Editing a minibinder against a cupin domain protein

An arginine near the end of the target chain marks this site, offering a long hydrocarbon stem and a positively charged tip. The target is a cupin type-2 domain-containing protein from leotiomyceta, and the binder is a helical miniprotein of 65 residues. Every structure and binding outcome here is computed from modelled interfaces rather than measured.

Target sequence: MQEPVYNPECPMAKTTTAYQYKLVNCPGKTIVGMLVEYPPNGATPPHRHGGASVSAYVIHGSVLNKMNNDPMRVVEQGGSWYEAPGCHHRISANASQTEPAAFFVTFVIDSETLEREGPSVLLQYDEEYKDVVARKMRG

Starting binder: GFTLSEKNRAWLEDLARRAFGGDNPLARKYAQEALDIAQASQEDGSGDEDEDNDVFIKLFFFFQQ

Here is the predicted structure of the unmutated complex.
Amino acid sequence: MQEPVYNPECPMAKTTTAYQYKLVNCPGKTIVGMLVEYPPNGATPPHRHGGASVSAYVIHGSVLNKMNNDPMRVVEQGGSWYEAPGCHHRISANASQTEPAAFFVTFVIDSETLEREGPSVLLQYDEEYKDVVARKMRG
Amino acid sequence: GFTLSEKNRAWLEDLARRAFGGDNPLARKYAQEALDIAQASQEDGSGDEDEDNDVFIKLFFFFQQ
Repeated sequence: MQEPVYNPECPMAKTTTAYQYKLVNCPGKTIVGMLVEYPPNGATPPHRHGGASVSAYVIHGSVLNKMNNDPMRVVEQGGSWYEAPGCHHRISANASQTEPAAFFVTFVIDSETLEREGPSVLLQYDEEYKDVVARKMRG
Repeated sequence: GFTLSEKNRAWLEDLARRAFGGDNPLARKYAQEALDIAQASQEDGSGDEDEDNDVFIKLFFFFQQ
């Protein structure tokens, strides 16, 4: 499958934070759960996750996932993946131009980092895309 | 690039109003930083475009929920 280059015309994901908890059995760590919903053609620019461990589970539809320099994979409903701290999430996108997709993601991150930087640390867009993201956030 | 047009200022002022009206110290910090950058850009036009985007993105994430 040909790996797409991020297209700034693609709609952004809708993200909803479901929970945030300090982990009692992992002192200094916070777990954040987040629902990510892609409209058809939805995509997120390349980014990192602030040193978090990330796990994801596809609720419905299909998504494209490329981590670091690994080959891109299509992850179907019921599929999952793990992103180690420092992962460069190069492709995160809906695999469909006609159907929505959604996945649930959890982050385990240093509590101090999250408290110091705020929630944006979970999606650290590559510098060259921050202008595009800011424009889309304005509407 | 990012610009401080009249529309962008209205958007920034809305986010700042929401941050200052709340009780999250970090959101207020980023709101103040964004306003400071906007004021500096207006007075001498030398603001760092990349720094502007970082602060606005940081501020935005407090209010997308």

Each variant is made from, and compared with, the best design so far, called the template. Edited residues always belong to the binder.

Should we expect F60->K to leave binding intact, or change it? Change it for the worse, by prediction. F60, in the third helix, rests against target M137, and the lysine variant cannot be placed reliably. A charge probably suits this greasy neighbor poorly.

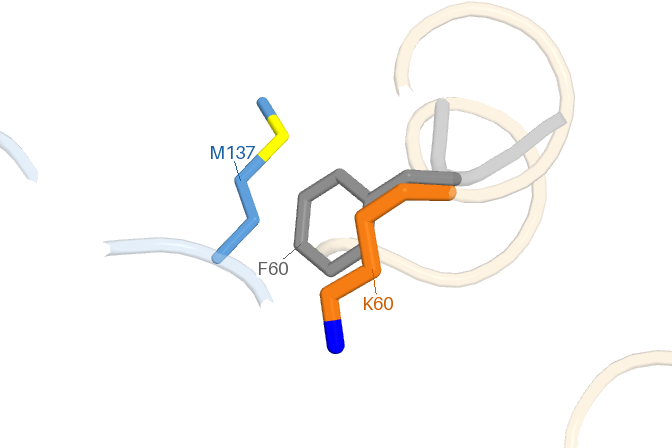
F60->K beside target M137, with the old side chain gray, the new one orange and target residues blue. The close-ups each come from a single predicted structure, whose polar contacts are dashed; only those that persist from model to model count as bonds in the text.

Does binding get worse or better with L26->Y and Y30->K? Worse, the prediction says. In the second helix, L26 grazes target E115 through G118, while Y30 lies against E117 and hydrogen-bonds to its backbone. The variant has no dependable fit. Losing that bond may matter, as may the added bulk at 26.

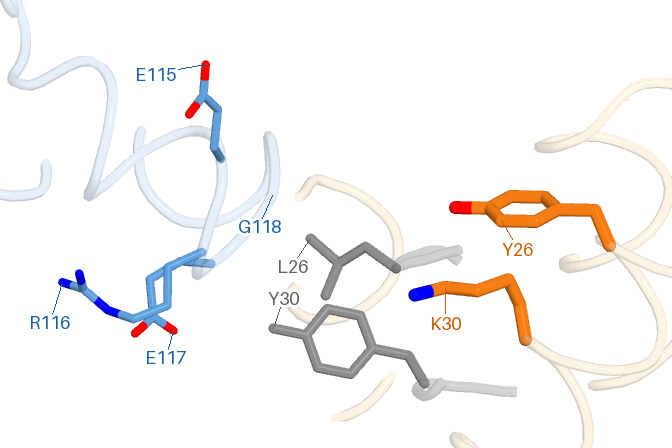
L26->Y and Y30->K, overlaid on the template's pose, near target E115 through G118.

What is the call on F61->L with F62->Y: keep, cut, or indifferent? Cut; predicted binding worsens. F61 nestles among target P119, S120, L123, Y125 and M137, and F62 leans on P119. The new contacts are uncertain, but leucine may underfill this largely nonpolar patch, or the tyrosine hydroxyl may sit badly.

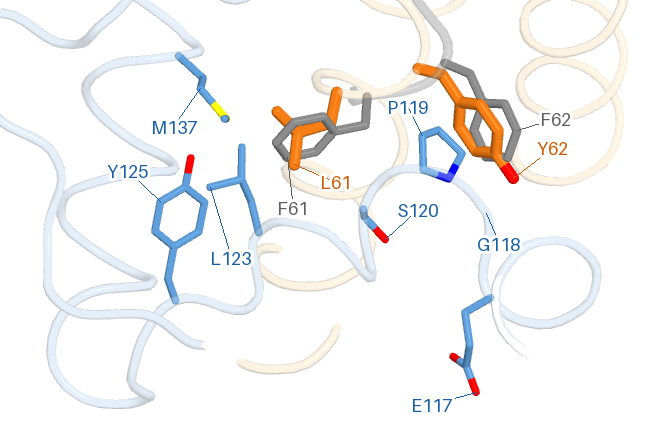
F61->L and F62->Y with target P119, S120, L123, Y125 and M137.

How does K58->Y affect binding strength? Computed strength decreases. K58, on the third helix, only brushes target E117 and S120, and the variant finds no clear placement. Such light contacts do little to explain the loss.

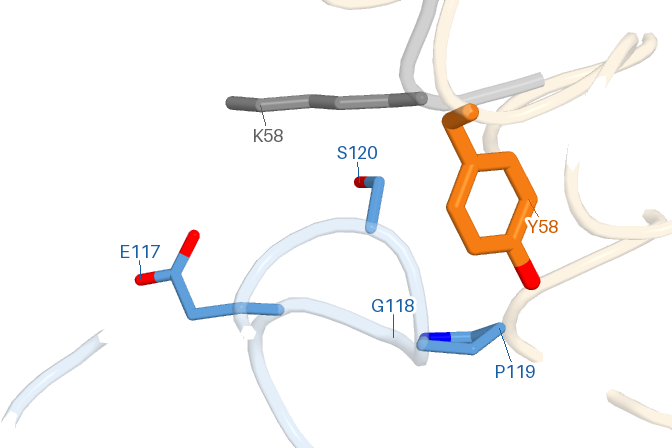
K58->Y near target E117 through S120.

Is I57->Y with F61->Y bad news for binding? Yes, it is predicted to be. I57 fits against target K130, V133 and M137, a helical turn from F61 and its patch. No trustworthy complex emerges, perhaps because these snug positions cannot take extra bulk or hydroxyls. The starting binder remains the template.

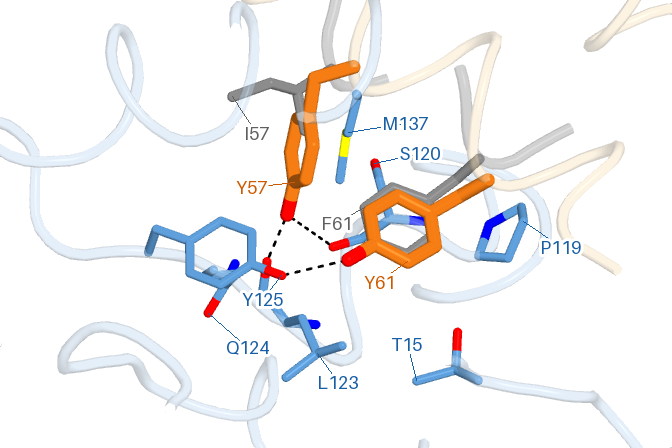
I57->Y and F61->Y with target P119, L123, Y125 and M137.

Does binding rise after W11->V and D50->R? Yes, predicted binding rises, and both edits enter the template. In the first helix, valine touches target R138 as tryptophan does. Replacing D50 removes a negative charge near target E127, although R50 has no steady partner in this model. Binder N53 also gains a hydrogen bond to R138, and binder I57 reaches target A134. Relief of repulsion is plausible, but neither edit is tested alone.

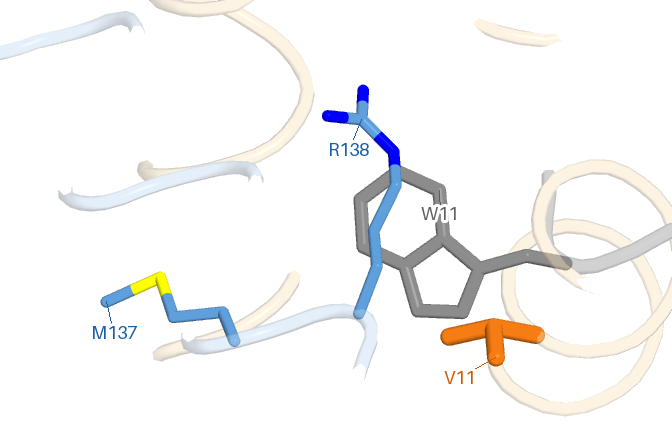
W11->V beside target M137 and R138.

Would N8->E with D54->R change binding, or leave it intact? Change it, with a large predicted improvement, so both are carried forward. Residue 8 lies against target R138 before and after. D54 forms a salt bridge with target K130, whereas R54 bridges to target E127 and D131 while resting along K130. Arginine appears to match this mostly acidic patch better, though E8 may contribute.

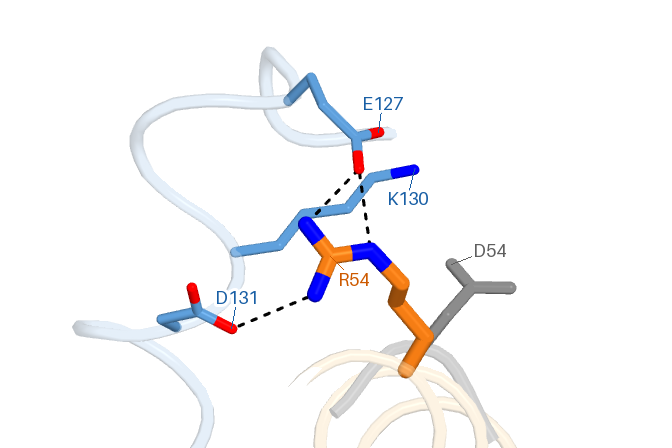
D54->R among target E127, K130 and D131.

Is binding worse or better with R54->K and F56->V? Worse, as modelled, so the template stands. K54 keeps the bridge to target E127 but misses D131, perhaps for want of arginine's broad tip. F56 covers target M137 and R138, while valine meets A134 and R138. Binder R50 and D52 also lose their bridges to E127 and R138. New bridges from binder E8 and E49 to target R138 and R135, and contact between binder V11 and R138, apparently do not compensate.

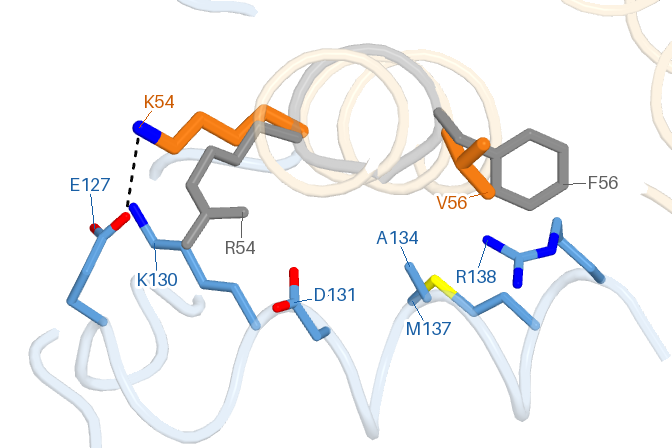
R54->K and F56->V with target E127, D131, A134, M137 and R138.

Keep, cut, or indifferent for F56->Y with Q64->R? Cut; predicted binding worsens sharply. The edits add a hydroxyl to the ring lying on target M137 and R138, and replace a loop glutamine that hydrogen-bonds to target T15. With no reliable arrangement to inspect, either could be responsible.

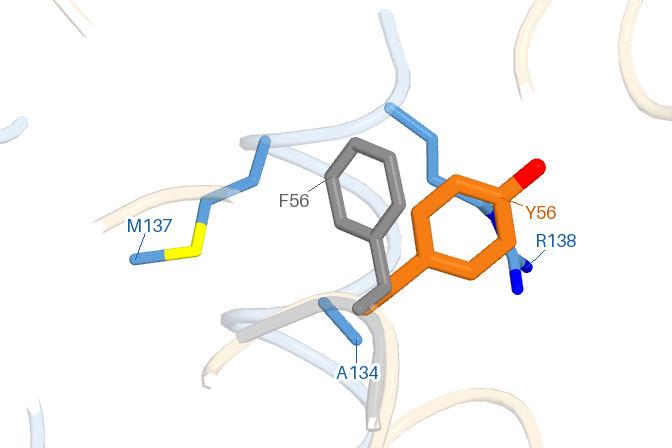
F56->Y beside target A134, M137 and R138.

What is the impact of N53->K and I57->Y? Computed binding strength decreases greatly. N53 hydrogen-bonds to target D131 and R138 and touches A134, while I57 sits among target K130, V133, A134 and M137. The variant's placement is uncertain, but a lysine side chain cannot accept hydrogen bonds as asparagine does. Both variants carrying Y57 fare poorly, which suggests crowding without proving it.

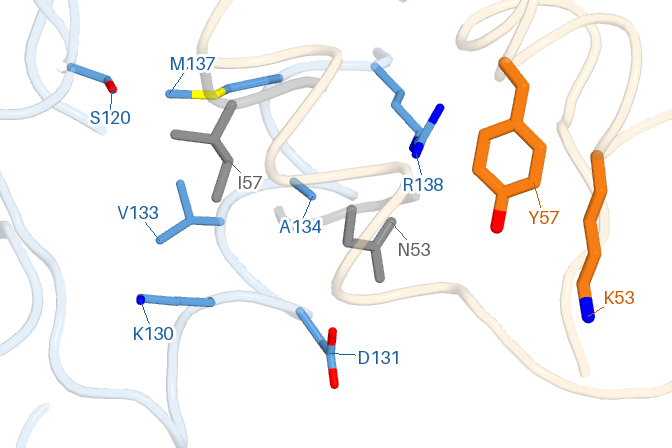
N53->K and I57->Y, overlaid on the template's pose, with target K130, D131, V133, A134, M137 and R138.

Are K29->R and Y30->H bad news for binding? Yes, very bad in the prediction, and no convincing complex forms. K29 has no lasting target contact, and in this template Y30 only skims target R116 and E117. These contacts hardly explain the drop, although both variants that replace Y30 lose ground.

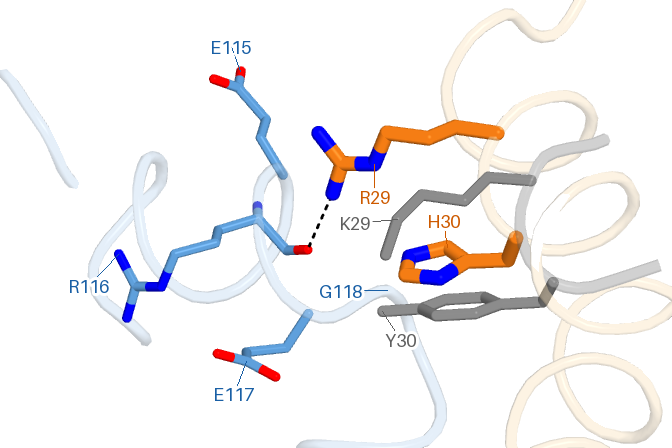
K29->R and Y30->H near target E115 through G118.

Does binding rise with A38->V and F60->A? Yes, it is predicted to rise, and both join the template. Residue 38, in the second helix, makes no steady target contact either way, and alanine at 60 retains only a glancing touch on target M137. The contacts do not explain the gain. The ring seems dispensable here, so the earlier trouble with K60 may come from lysine itself.

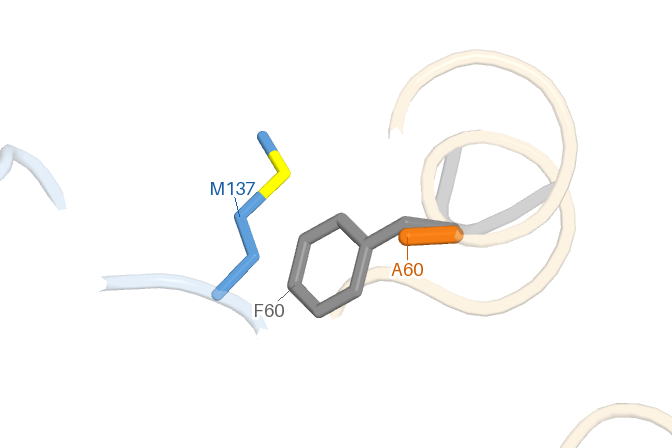
F60->A beside target M137.

Should we expect E8->D with R50->V to change binding? Predicted binding stays about the same, and the template is retained. D8 trades contact with target R138 for a salt bridge to target R135. R50, which in this template bridges to target E127 and D131, gives way to a valine that scarcely reaches D131. The gain and loss may offset each other.

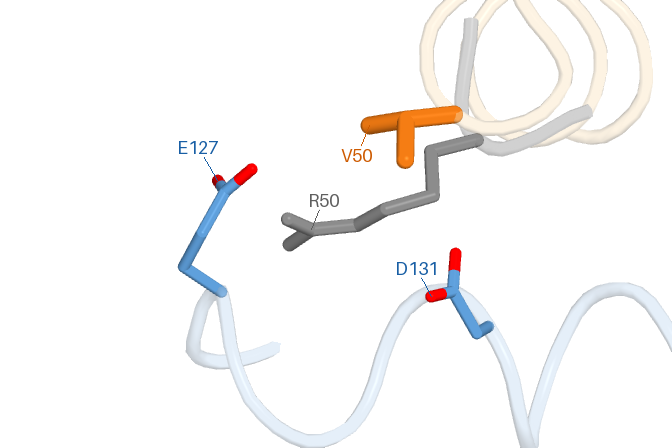
R50->V near target E127 and D131.

Does F62->P make binding worse or better? Far worse, by prediction. F62 lies on target P119, and the proline variant has no dependable placement. Proline removes both the aromatic ring and a backbone hydrogen-bond donor, so it may distort the end of the third helix beside binder F61.

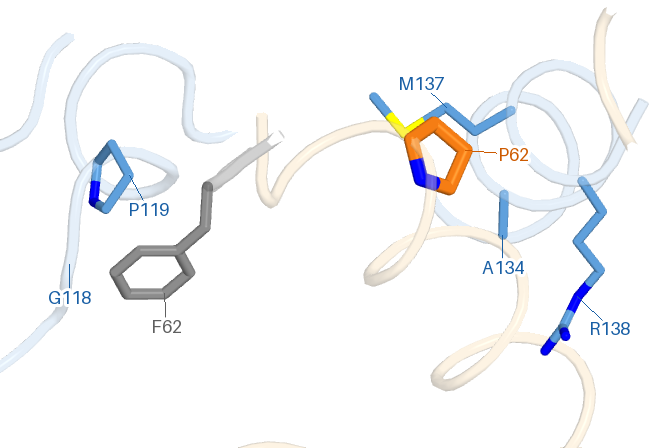
F62->P, overlaid on the template's pose, with target G118, P119 and M137.

What is the call on R9->M with E43->N: keep, cut, or indifferent? Cut; modelled binding worsens greatly, and the binder's position becomes uncertain. Neither R9 in the first helix nor E43 in the second holds a steady target contact, so the interface offers no explanation. Their charges might support the binder's own fold.

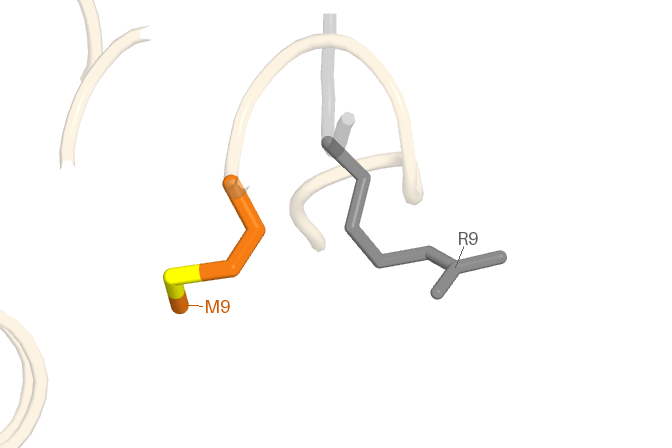
R9->M, overlaid on the template's pose, with no target residue close enough to draw.

How does D52->F affect binding strength? Predicted strength increases, and the edit is kept. On the third helix, D52 forms a salt bridge with target R138, whereas phenylalanine lies against that arginine. Binder E8 and E49 now bridge to R138, though binder I57 loses contact with target M137. The ring probably adds useful packing while the glutamates take over the charge pairing.

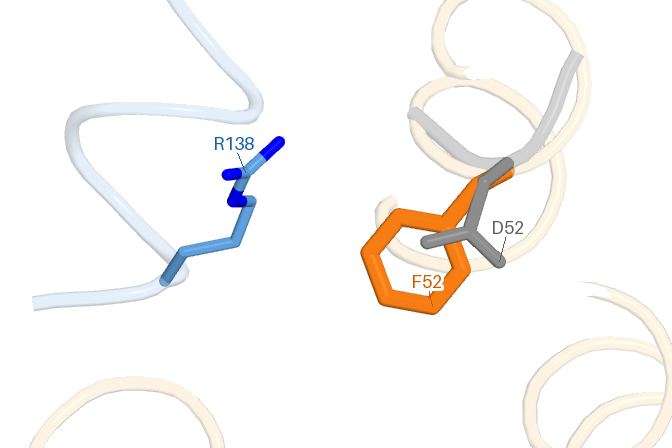
D52->F against target R138.

This last variant is the best overall, predicted to bind far better than the start, with a confidently modelled interface. It carries N8->E, W11->V, A38->V, D50->R, D52->F, D54->R and F60->A.

Final binder: GFTLSEKERAVLEDLARRAFGGDNPLARKYAQEALDIVQASQEDGSGDEREFNRVFIKLAFFFQQ

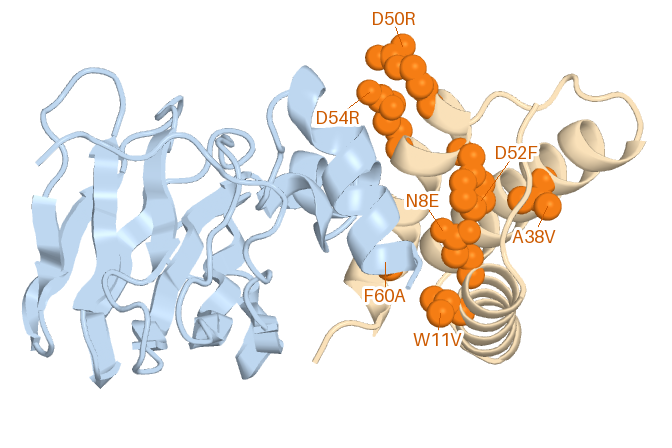
The final complex, with the target pale blue, the binder pale orange and side chains that differ from the start as orange spheres.

The predictions favor an interface carried mainly by the binder's third helix. Facing target E127 and D131, they favor arginine at 54 and, less strictly, at 50. Around target R138 they favor phenylalanines at 52 and 56, a hydrogen-bonding asparagine at 53, and glutamates at 8 and 49. Nonpolar I57, F61 and F62 cover the target surface around V133, L123 and P119, while binder Y30 and Q64 add hydrogen bonds to the target's E117 backbone and T15. Position 60 can be small.

The predictions disfavor lysine at 60, tyrosine at 58 and proline at 62. Paired edits also advise caution about tyrosine at 56, 57 or 61, about shrinking F56 or F61, and about replacing Y30 or the charged binder residues R9 and E43.